# Antibody mutations at a helical site on a Nocardioides ACT domain

An arginine projects from a helix of the target, an ACT domain-containing protein from Nocardioides, amid mostly small side chains. The binder is an antibody Fv that covers this helix and its surroundings. All structures and outcomes here are model predictions, and none has been checked by experiment.

Target sequence: MTDQLPETLLITLSGKDRPGVTSTIFATLSRAGVEVVDIEQIVLRGRLILGVLVTAPRDWKKLSAAVVETAQALDMTVDVERGVGDNRSRAVAAPT

Starting Fv: VH: QVQLQQSGAELVRPGTSVKMSCKAAGYNFTYSAMGWIKQRPGHGLEWIGDIFAILGRTNYNEKFKVKATLTADTSSVTAYMQLSSLTSEDSAIYYCTRLDGNFLAYWGQGTLVTVSA VL: DIVMTQSPSSLAMSVGQKVTLSCKSSQSHLFGEIFGQLLAWYQQKPGQSPKMLVYFISKRYSGVPDRFIGSGSGTDFTLTISSVQAEDLADYFCQQQIGVTFTFGAGTKLELK

In silico complex, binder last:
């Protein structure tokens, strides 16, 4: 009997980098009561690429709608993908 | 143009409850959170809690968890706060405020509650 | 619990003088490097609701005059009014958010001499 990987939502945003985008998305997620599993942020050529992995709540479709609305108000492209797993699991790799 | 219109002043007796309203306009109420703030004369501002309208999810300051009940009605575009078991410590101005991400840019005009024996 | 300590509690100034208001947090923002610090300043004039002046430590809200200057980092923040005007008579509050929790300072009352 093995534990299953946790159900998660992967939220990806991209668009012009501006102050407050990341913190606004994080505030929305925090108020929804989800646990942030991981966050990755990259700025390339003035473009923000943000990935946020959260635990999937029961009402994940409503949360996804709220995140999409928030991102669109920030003029960001957004995708929300439900899945399983987190970034804590890695394939075993030989040293190189 | 964001507008938050709160219900009128309340004069109430100790031990009763009161329910106040905050009617919103000019933004997407359904996908936003509404916060509530207490201000007593000589005291600062205290965050009571917030409600995320589409989720119906509330977050409360522990100090107010038993005192306050937050609800929202997306069809009437109105948030409500009920305060129970009123005492003189509940006499204050209560503000609703739109949570614009992390910051409180839009405030209602306040509802004065006076608890008097 | 997070405590926001403001100083001074009150201050009397003449028109045209520079004033600096202090706000200290008992705890820094956990993700400040990634999210920026969630620190704001509000003005409340007598009989009115609070009005946001500054957010993200130093960003002026729309319509706020250039004389209002927010700064700081870590746990220490200031609001500077470079040349106080008669209409600046108000209470000033700092506010920090960590997670879903909002915490306000006790305020600074600015009075004119």
């Amino acid at each position: 009997m093995t534990d299953q990987l946790p159900e998660t939502l992967l939220i990806t945003l991209s668009g012009k980098d501006r102050p407050g985008v990341t913190s606004t998305i994080f505030a929305t997620l925090s108020r929804a009561g989800v646990e942030v599993v991981d966050i990755e942020q990259i700025v390339l050529r003035g473009r923000l690429i943000l990935g946020v992995l959260v635990t999937a709540p029961r009402d994940w479709k409503k949360l996804s709608a709220a995140v999409v609305e928030t991102a669109q108000a920030l003029d960001m492209t957004v995708d929300v993908e439900r899945g399983v797993g987190d970034n804590r699991s890695r394939a075993v790799a030989a040293p190189t | 143009q964001v507008q938050l219109q709160q219900s009128g002043a309340e004069l109430v007796r100790p031990g009763t409850s009161v329910k106040m309203s905050c009617k919103a306009a000019g933004y997407n109420f359904t996908y936003s959170a509404m916060g509530w703030i207490k201000q007593r004369p000589g005291h600062g501002l205290e965050w009571i809690g917030d409600i995320f309208a589409i989720l119906g999810r509330t977050n409360y300051n522990e100090k107010f968890k038993v005192k306050a009940t937050l609800t929202a009605d997306t069809s009437s575009v109105t948030a409500y706060m009920q305060l129970s078991s009123l005492t003189s410590e509940d006499s204050a101005i209560y503000y609703c405020t739109r949570l614009d991400g992390n910051f409180l840019a839009y405030w209602g005009q306040g509802t004065l509650v006076t608890v008097s024996a | 619990d997070i405590v926001m300590t403001q100083s001074p509690s009150s201050l009397a100034m003449s028109v045209g003088q520079k004033v600096t208001l202090s706000c200290k947090s008992s705890q820094s923002h956990l993700f400040g490097e990634i999210f920026g610090q969630l620190l704001a300043w509000y003005q409340q004039k007598p009989g009115q609701s609070p009005k946001m002046l500054v957010y993200f430590i130093s960003k002026r809200y729309s319509g706020v005059p250039d004389r209002f200057i927010g700064s700081g980092s870590g746990t220490d923040f200031t609001l500077t009014i470079s040349s106080v005007q008669a209409e600046d008579l108000a209470d000033y509050f700092c506010q920090q958010q960590i997670g879903v929790t909002f915490t306000f300072g006790a305020g600074t009352k600015l009075e004119l001499k």

Numbering is sequential along each chain, not by an antibody scheme. Initially, the arginine, target R31, lies against heavy-chain D50, F52 and L99 and light-chain V100. Each round is compared with the reference, the best design up to that point.

## 1. Heavy-chain L99→Y

L99→Y gives a predicted gain and becomes the reference. This CDR-H3 position packs against target R31 both before and after, but an aromatic face may suit the flat guanidinium group better than leucine does.

Contacts also shift elsewhere. Light-chain G36 gains a backbone hydrogen bond to target S23, and light-chain L38 and F56 reach target G20 and L74, respectively. Heavy-chain G101 loses its bond to target R31, while light-chain F35 and K59 stop packing on target S23 and P19.

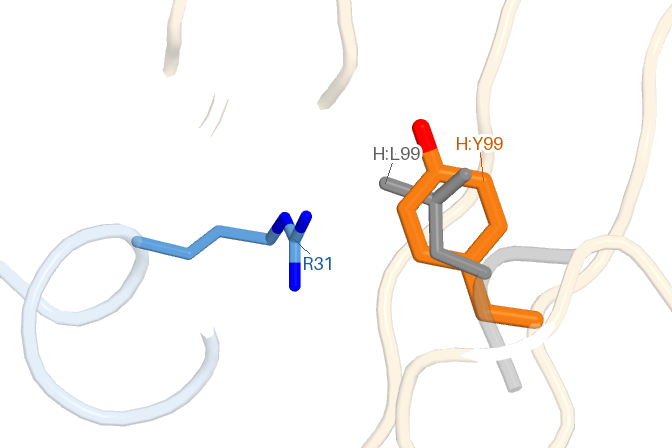
Heavy-chain L99→Y beside target R31, with the old binder overlaid on the new pose, the old side chain gray, the new one orange and target residues blue. The close-ups each come from a single predicted structure, whose polar contacts are dashed; some don't hold up in repeat predictions, and the text doesn't count them.

## 2. Heavy-chain D100→H + light-chain F35→Y

With D100→H + F35→Y, predicted binding is stronger, and both are carried forward. In CDR-H3, histidine packs on target A73, which aspartate only grazed. In CDR-L1, tyrosine keeps the packing on target T22 and the backbone bond to S23, adding contact with Q41 and a backbone-to-backbone bond with G20. Removing a charge beside alanine and placing a polar ring near glutamine could each help, but their contributions cannot be separated.

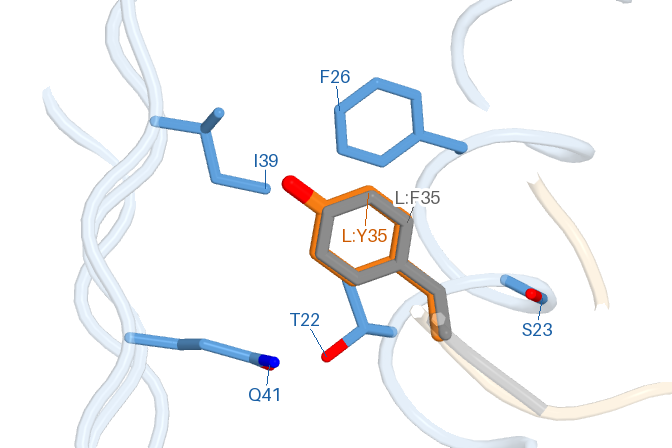
Light-chain F35→Y with target T22, S23, F26, I39 and Q41.

## 3. Heavy-chain L55→N + Y99→S

The pair L55→N + Y99→S is predicted to be severely damaging and is discarded. In the reference, CDR-H2 L55 rests on target A32 and K62, and Y99 on target R31. The variant cannot be placed reliably. Both mutations replace a sizeable packing surface with a smaller polar group, so either could be responsible.

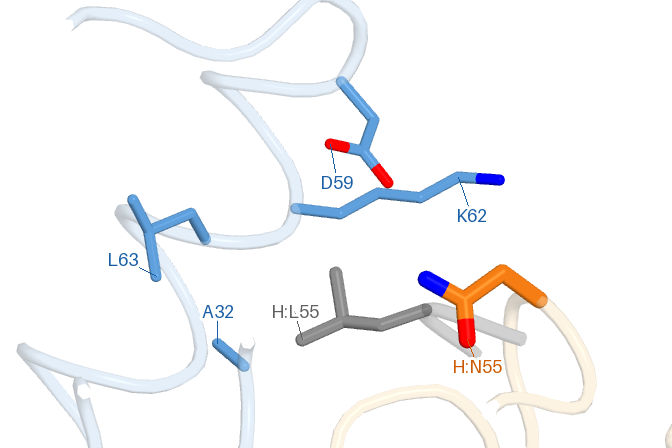
Heavy-chain L55→N overlaid on the reference pose, with target A32, D59, K62 and L63.

## 4. Heavy-chain F103→I + light-chain G99→V

F103→I + G99→V produces a large predicted loss, leaving the reference unchanged. CDR-H3 F103 packs on target L74, whereas isoleucine finds no stable contact. In CDR-L3, valine merely brushes target A27, as glycine did, and S30. Light-chain Y35 also loses its contacts with target G20, T22 and S23. Shorter reach at one position or crowding at the other may disturb the fit.

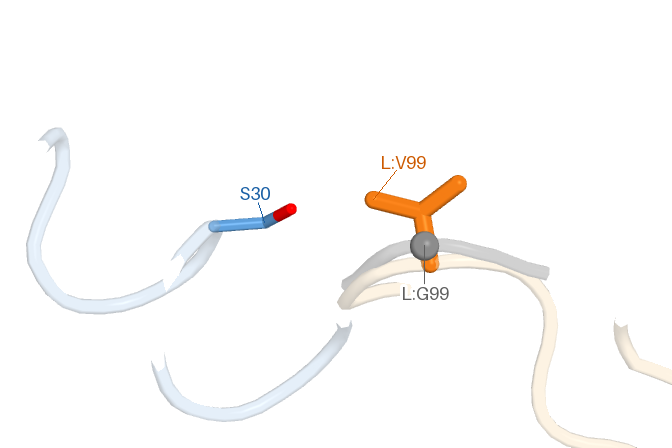
Light-chain G99→V near target S30.

## 5. Light-chain Y35→Q

The Y35→Q variant is expected to be a much weaker binder and is not kept. Tyrosine packs on target T22 and Q41 while its backbone bonds to G20 and S23; glutamine yields no dependable binding geometry. Since glutamine has the same backbone groups, the ring probably matters, both for packing and for positioning the loop.

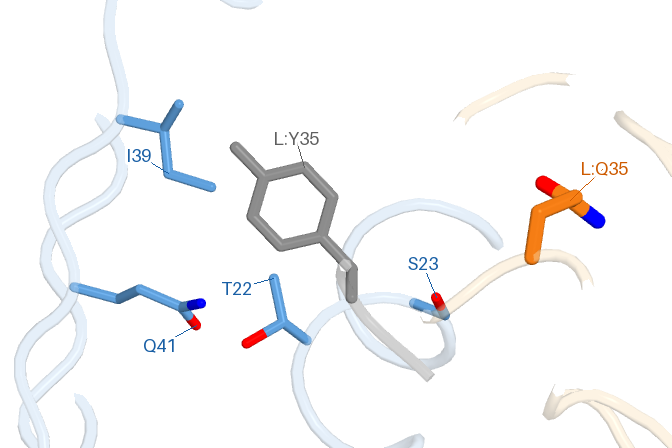
Light-chain Y35→Q overlaid on the reference pose, with target T22, S23, I39 and Q41.

## 6. Light-chain L38→I

Predicted binding is far weaker with L38→I, so leucine stays. This CDR-L1 residue lies against target G20 and S23, and the variant's placement is uncertain. Isoleucine is equally large but branches nearer the backbone, which may fit poorly against such small target residues.

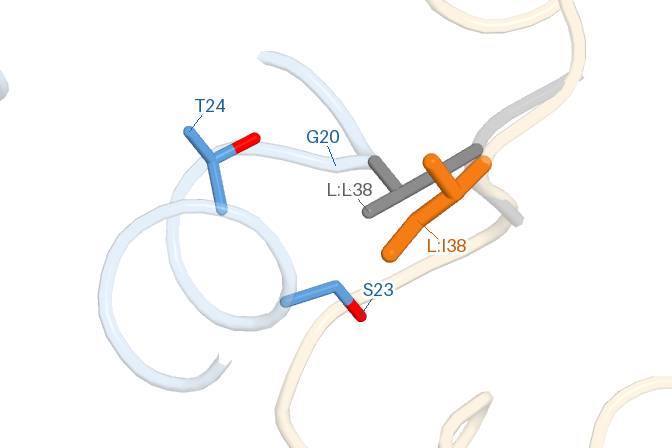
Light-chain L38→I overlaid on the reference pose, with target G20, S23 and T24.

## 7. Heavy-chain Y31→M

Y31→M brings a large predicted loss and is dropped. In CDR-H1, methionine packs on target A65 just as tyrosine did, and light-chain V100 and F102 add a backbone bond and packing, respectively, at target R31. These contacts do not explain the outcome.

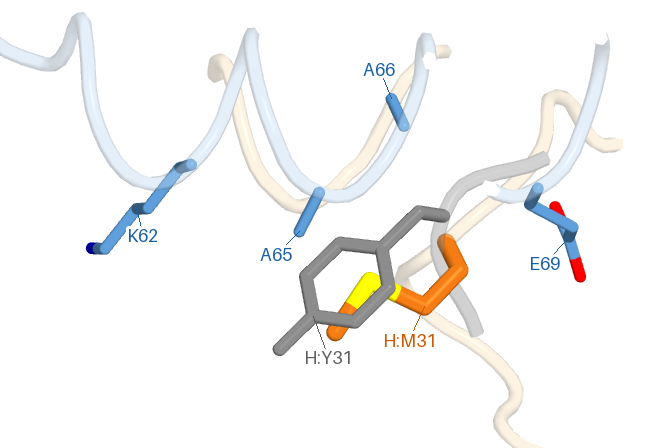
Heavy-chain Y31→M with target K62, A65, A66 and E69.

## 8. Heavy-chain N102→E

N102→E is predicted to be advantageous and joins the reference. In CDR-H3, asparagine packed on target T24 and hydrogen-bonded to R31. The longer glutamate lies along T24, A27 and T28, bonds to the side chain and backbone of T28, and forms a salt bridge with R31. Charge pairing supported by hydrogen bonds plausibly accounts for the gain.

Elsewhere, heavy-chain S32 and the Y31 backbone gain bonds to target E69, and the light-chain V100 backbone gains one to target R31.

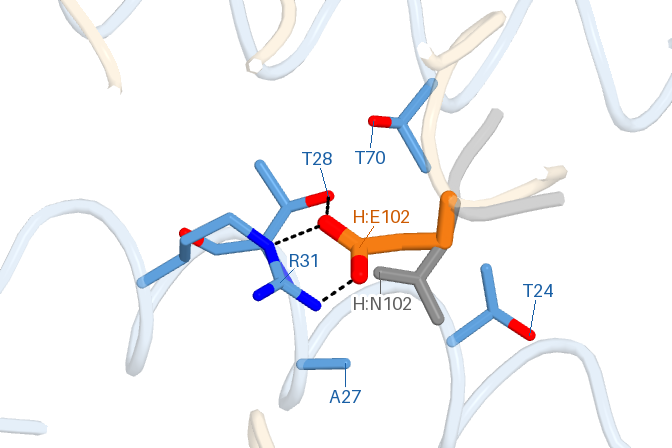
Heavy-chain N102→E with target T24, A27, T28, R31 and T70.

## 9. Light-chain Y35→W

Predicted binding is essentially unchanged by Y35→W, and tyrosine is retained. Tryptophan keeps the packing on target T22, S23 and Q41 and extends to F26 and I39. Its backbone still bonds to S23, now also backbone to backbone, but no longer to G20. Set beside the glutamine result, this suggests that an aromatic ring matters more than added area.

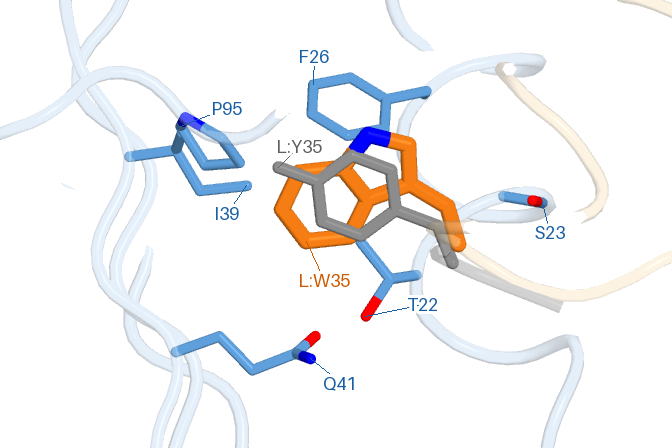
Light-chain Y35→W with target T22, S23, F26, I39, Q41 and P95.

## 10. Heavy-chain Y99→D + light-chain K59→R

Y99→D + K59→R is expected to give a much weaker binder, and neither is adopted. Heavy-chain Y99 packs on target R31 and CDR-L2 K59 on target R18, but no reliable complex emerges for the variant. Aspartate's charge may not compensate for the lost ring, although the new arginine beside R18 could also be at fault.

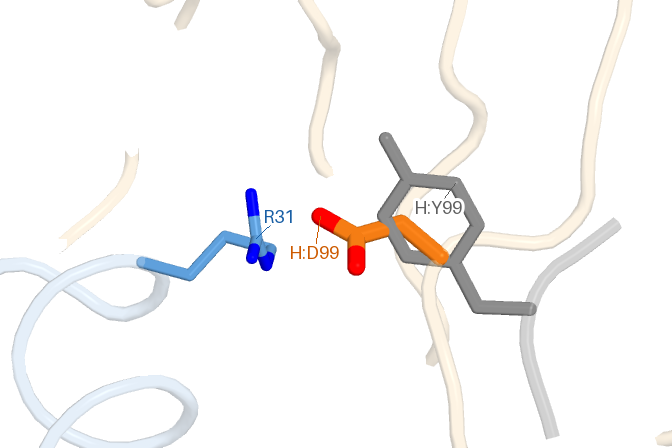
Heavy-chain Y99→D overlaid on the reference pose, with target R31.

## 11. Heavy-chain Y99→A

On its own, Y99→A is predicted to be severely damaging, so tyrosine remains. Alanine loses the packing on target R31 and makes no lasting contact. Heavy-chain Y31 and S32 also lose their bonds to target E69, and heavy-chain F103 leaves target A73. The ring therefore appears to support the wider interface, consistent with the losses in rounds 3 and 10.

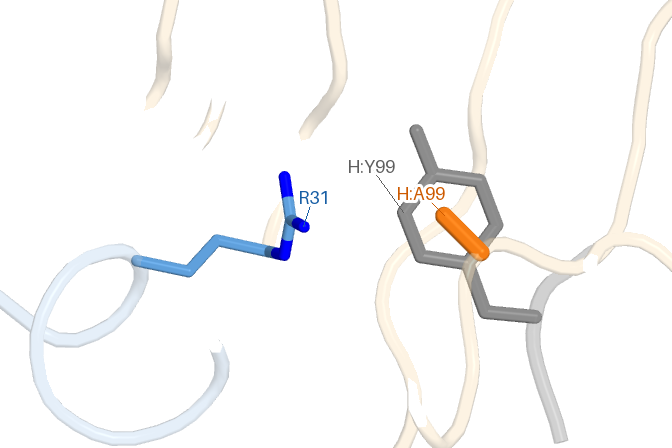
Heavy-chain Y99→A beside target R31.

## 12. Heavy-chain Y31→G

Y31→G is predicted to be tolerated, with no advantage, and the reference stands. Tyrosine packs on target A65 and A66 and bonds through its backbone to E69; glycine only skims them. Heavy-chain R57 may compensate, gaining bonds to the backbone of target R31 and A32 and packing on G33. The ring seems dispensable here, so its removal alone is unlikely to explain the methionine result on the earlier reference.

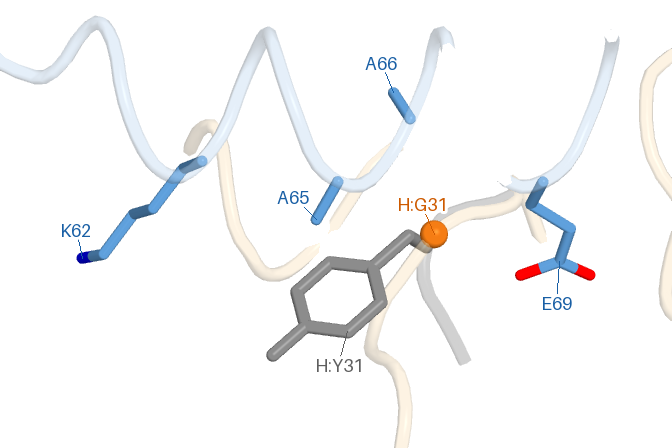
Heavy-chain Y31→G with target K62, A65, A66 and E69.

## 13. Light-chain F31→L

F31→L makes little difference to predicted binding and is not carried forward. In CDR-L1, phenylalanine packs on target S23 and F26, while leucine only grazes S23. Heavy-chain R57 picks up contact with target G33. The lost packing probably contributes little.

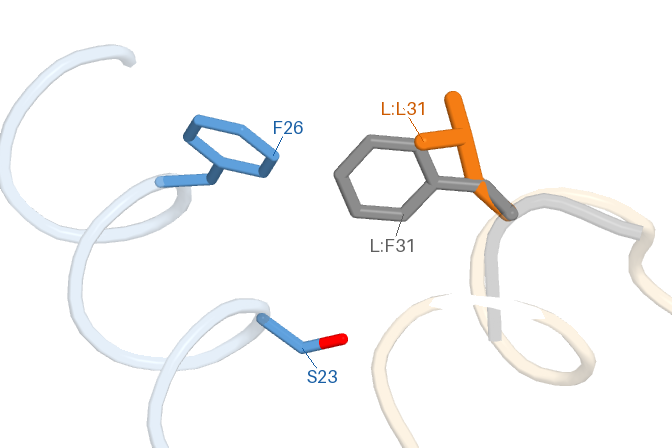
Light-chain F31→L with target S23 and F26.

## 14. Light-chain F56→N

With F56→N, predicted binding is much weaker, and phenylalanine is kept. This CDR-L2 ring covers target R18, P19, G20, V21 and L74, and the variant has no convincing docked position. A small polar amide is probably a poor match for this largely nonpolar patch.

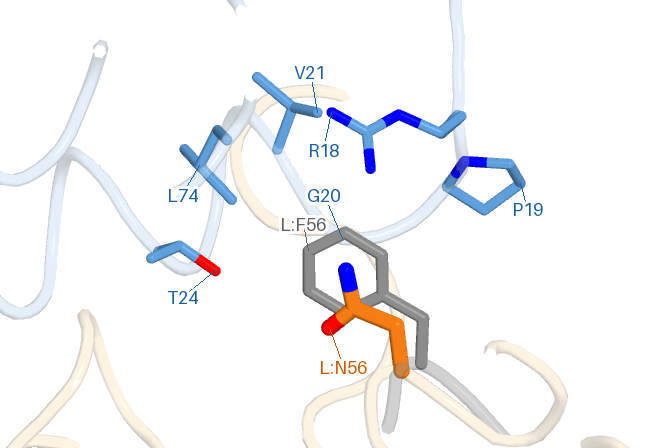
Light-chain F56→N overlaid on the reference pose, with target R18, P19, G20, V21, T24 and L74.

## 15. Heavy-chain A33→D

A33→D causes a large predicted loss and is set aside. This CDR-H1 alanine makes only slight contact with target R31, and the variant cannot be positioned with confidence. R31 already pairs with heavy-chain D50 and E102, so another carboxylate may be crowded or repelled by them.

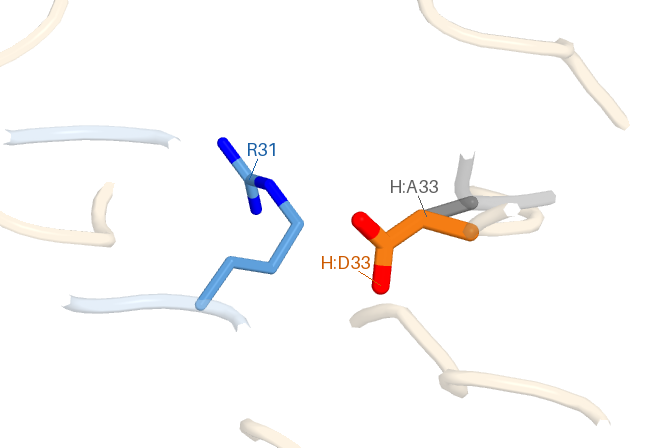
Heavy-chain A33→D overlaid on the reference pose, with target R31.

## Final design and target preferences

The best design is that of round 8, combining heavy-chain L99→Y + D100→H + N102→E with light-chain F35→Y. Its interface is confidently modelled, and it is expected to be a much stronger binder than the starting Fv.

Final Fv: VH: QVQLQQSGAELVRPGTSVKMSCKAAGYNFTYSAMGWIKQRPGHGLEWIGDIFAILGRTNYNEKFKVKATLTADTSSVTAYMQLSSLTSEDSAIYYCTRYHGEFLAYWGQGTLVTVSA VL: DIVMTQSPSSLAMSVGQKVTLSCKSSQSHLFGEIYGQLLAWYQQKPGQSPKMLVYFISKRYSGVPDRFIGSGSGTDFTLTISSVQAEDLADYFCQQQIGVTFTFGAGTKLELK

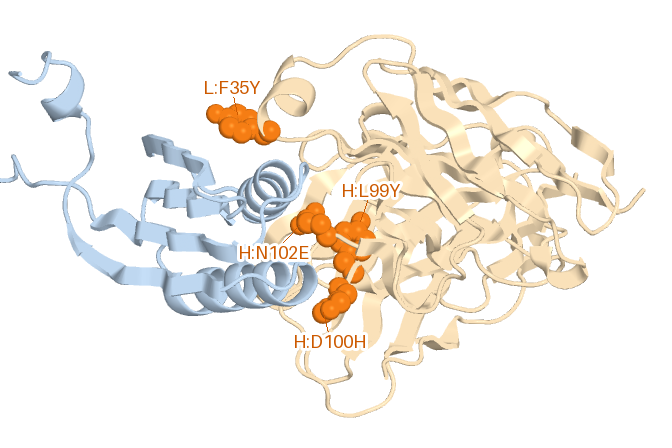
The final complex, with the target pale blue, the binder pale orange and side chains that differ from the start shown as orange spheres.

Around target R31, the predictions favor a tyrosine ring at heavy-chain 99 and a glutamate at heavy-chain 102 that also reaches target T28. Along target R18 to S23, they favor an aromatic residue at light-chain 35, leucine at light-chain 38 and phenylalanine at light-chain 56. Heavy-chain L55, H100 and F103 supply flanking packing, though none is tested alone. Heavy-chain 31 tolerates glycine, and light-chain 31 leucine.

The predictions argue against shrinking heavy-chain 99, replacing the rings at light-chain 35 or 56 with amides, and using isoleucine at light-chain 38 or methionine at heavy-chain 31. They also disfavor aspartate at heavy-chain 33: an acid near the target's arginine appears to help only when suitably placed.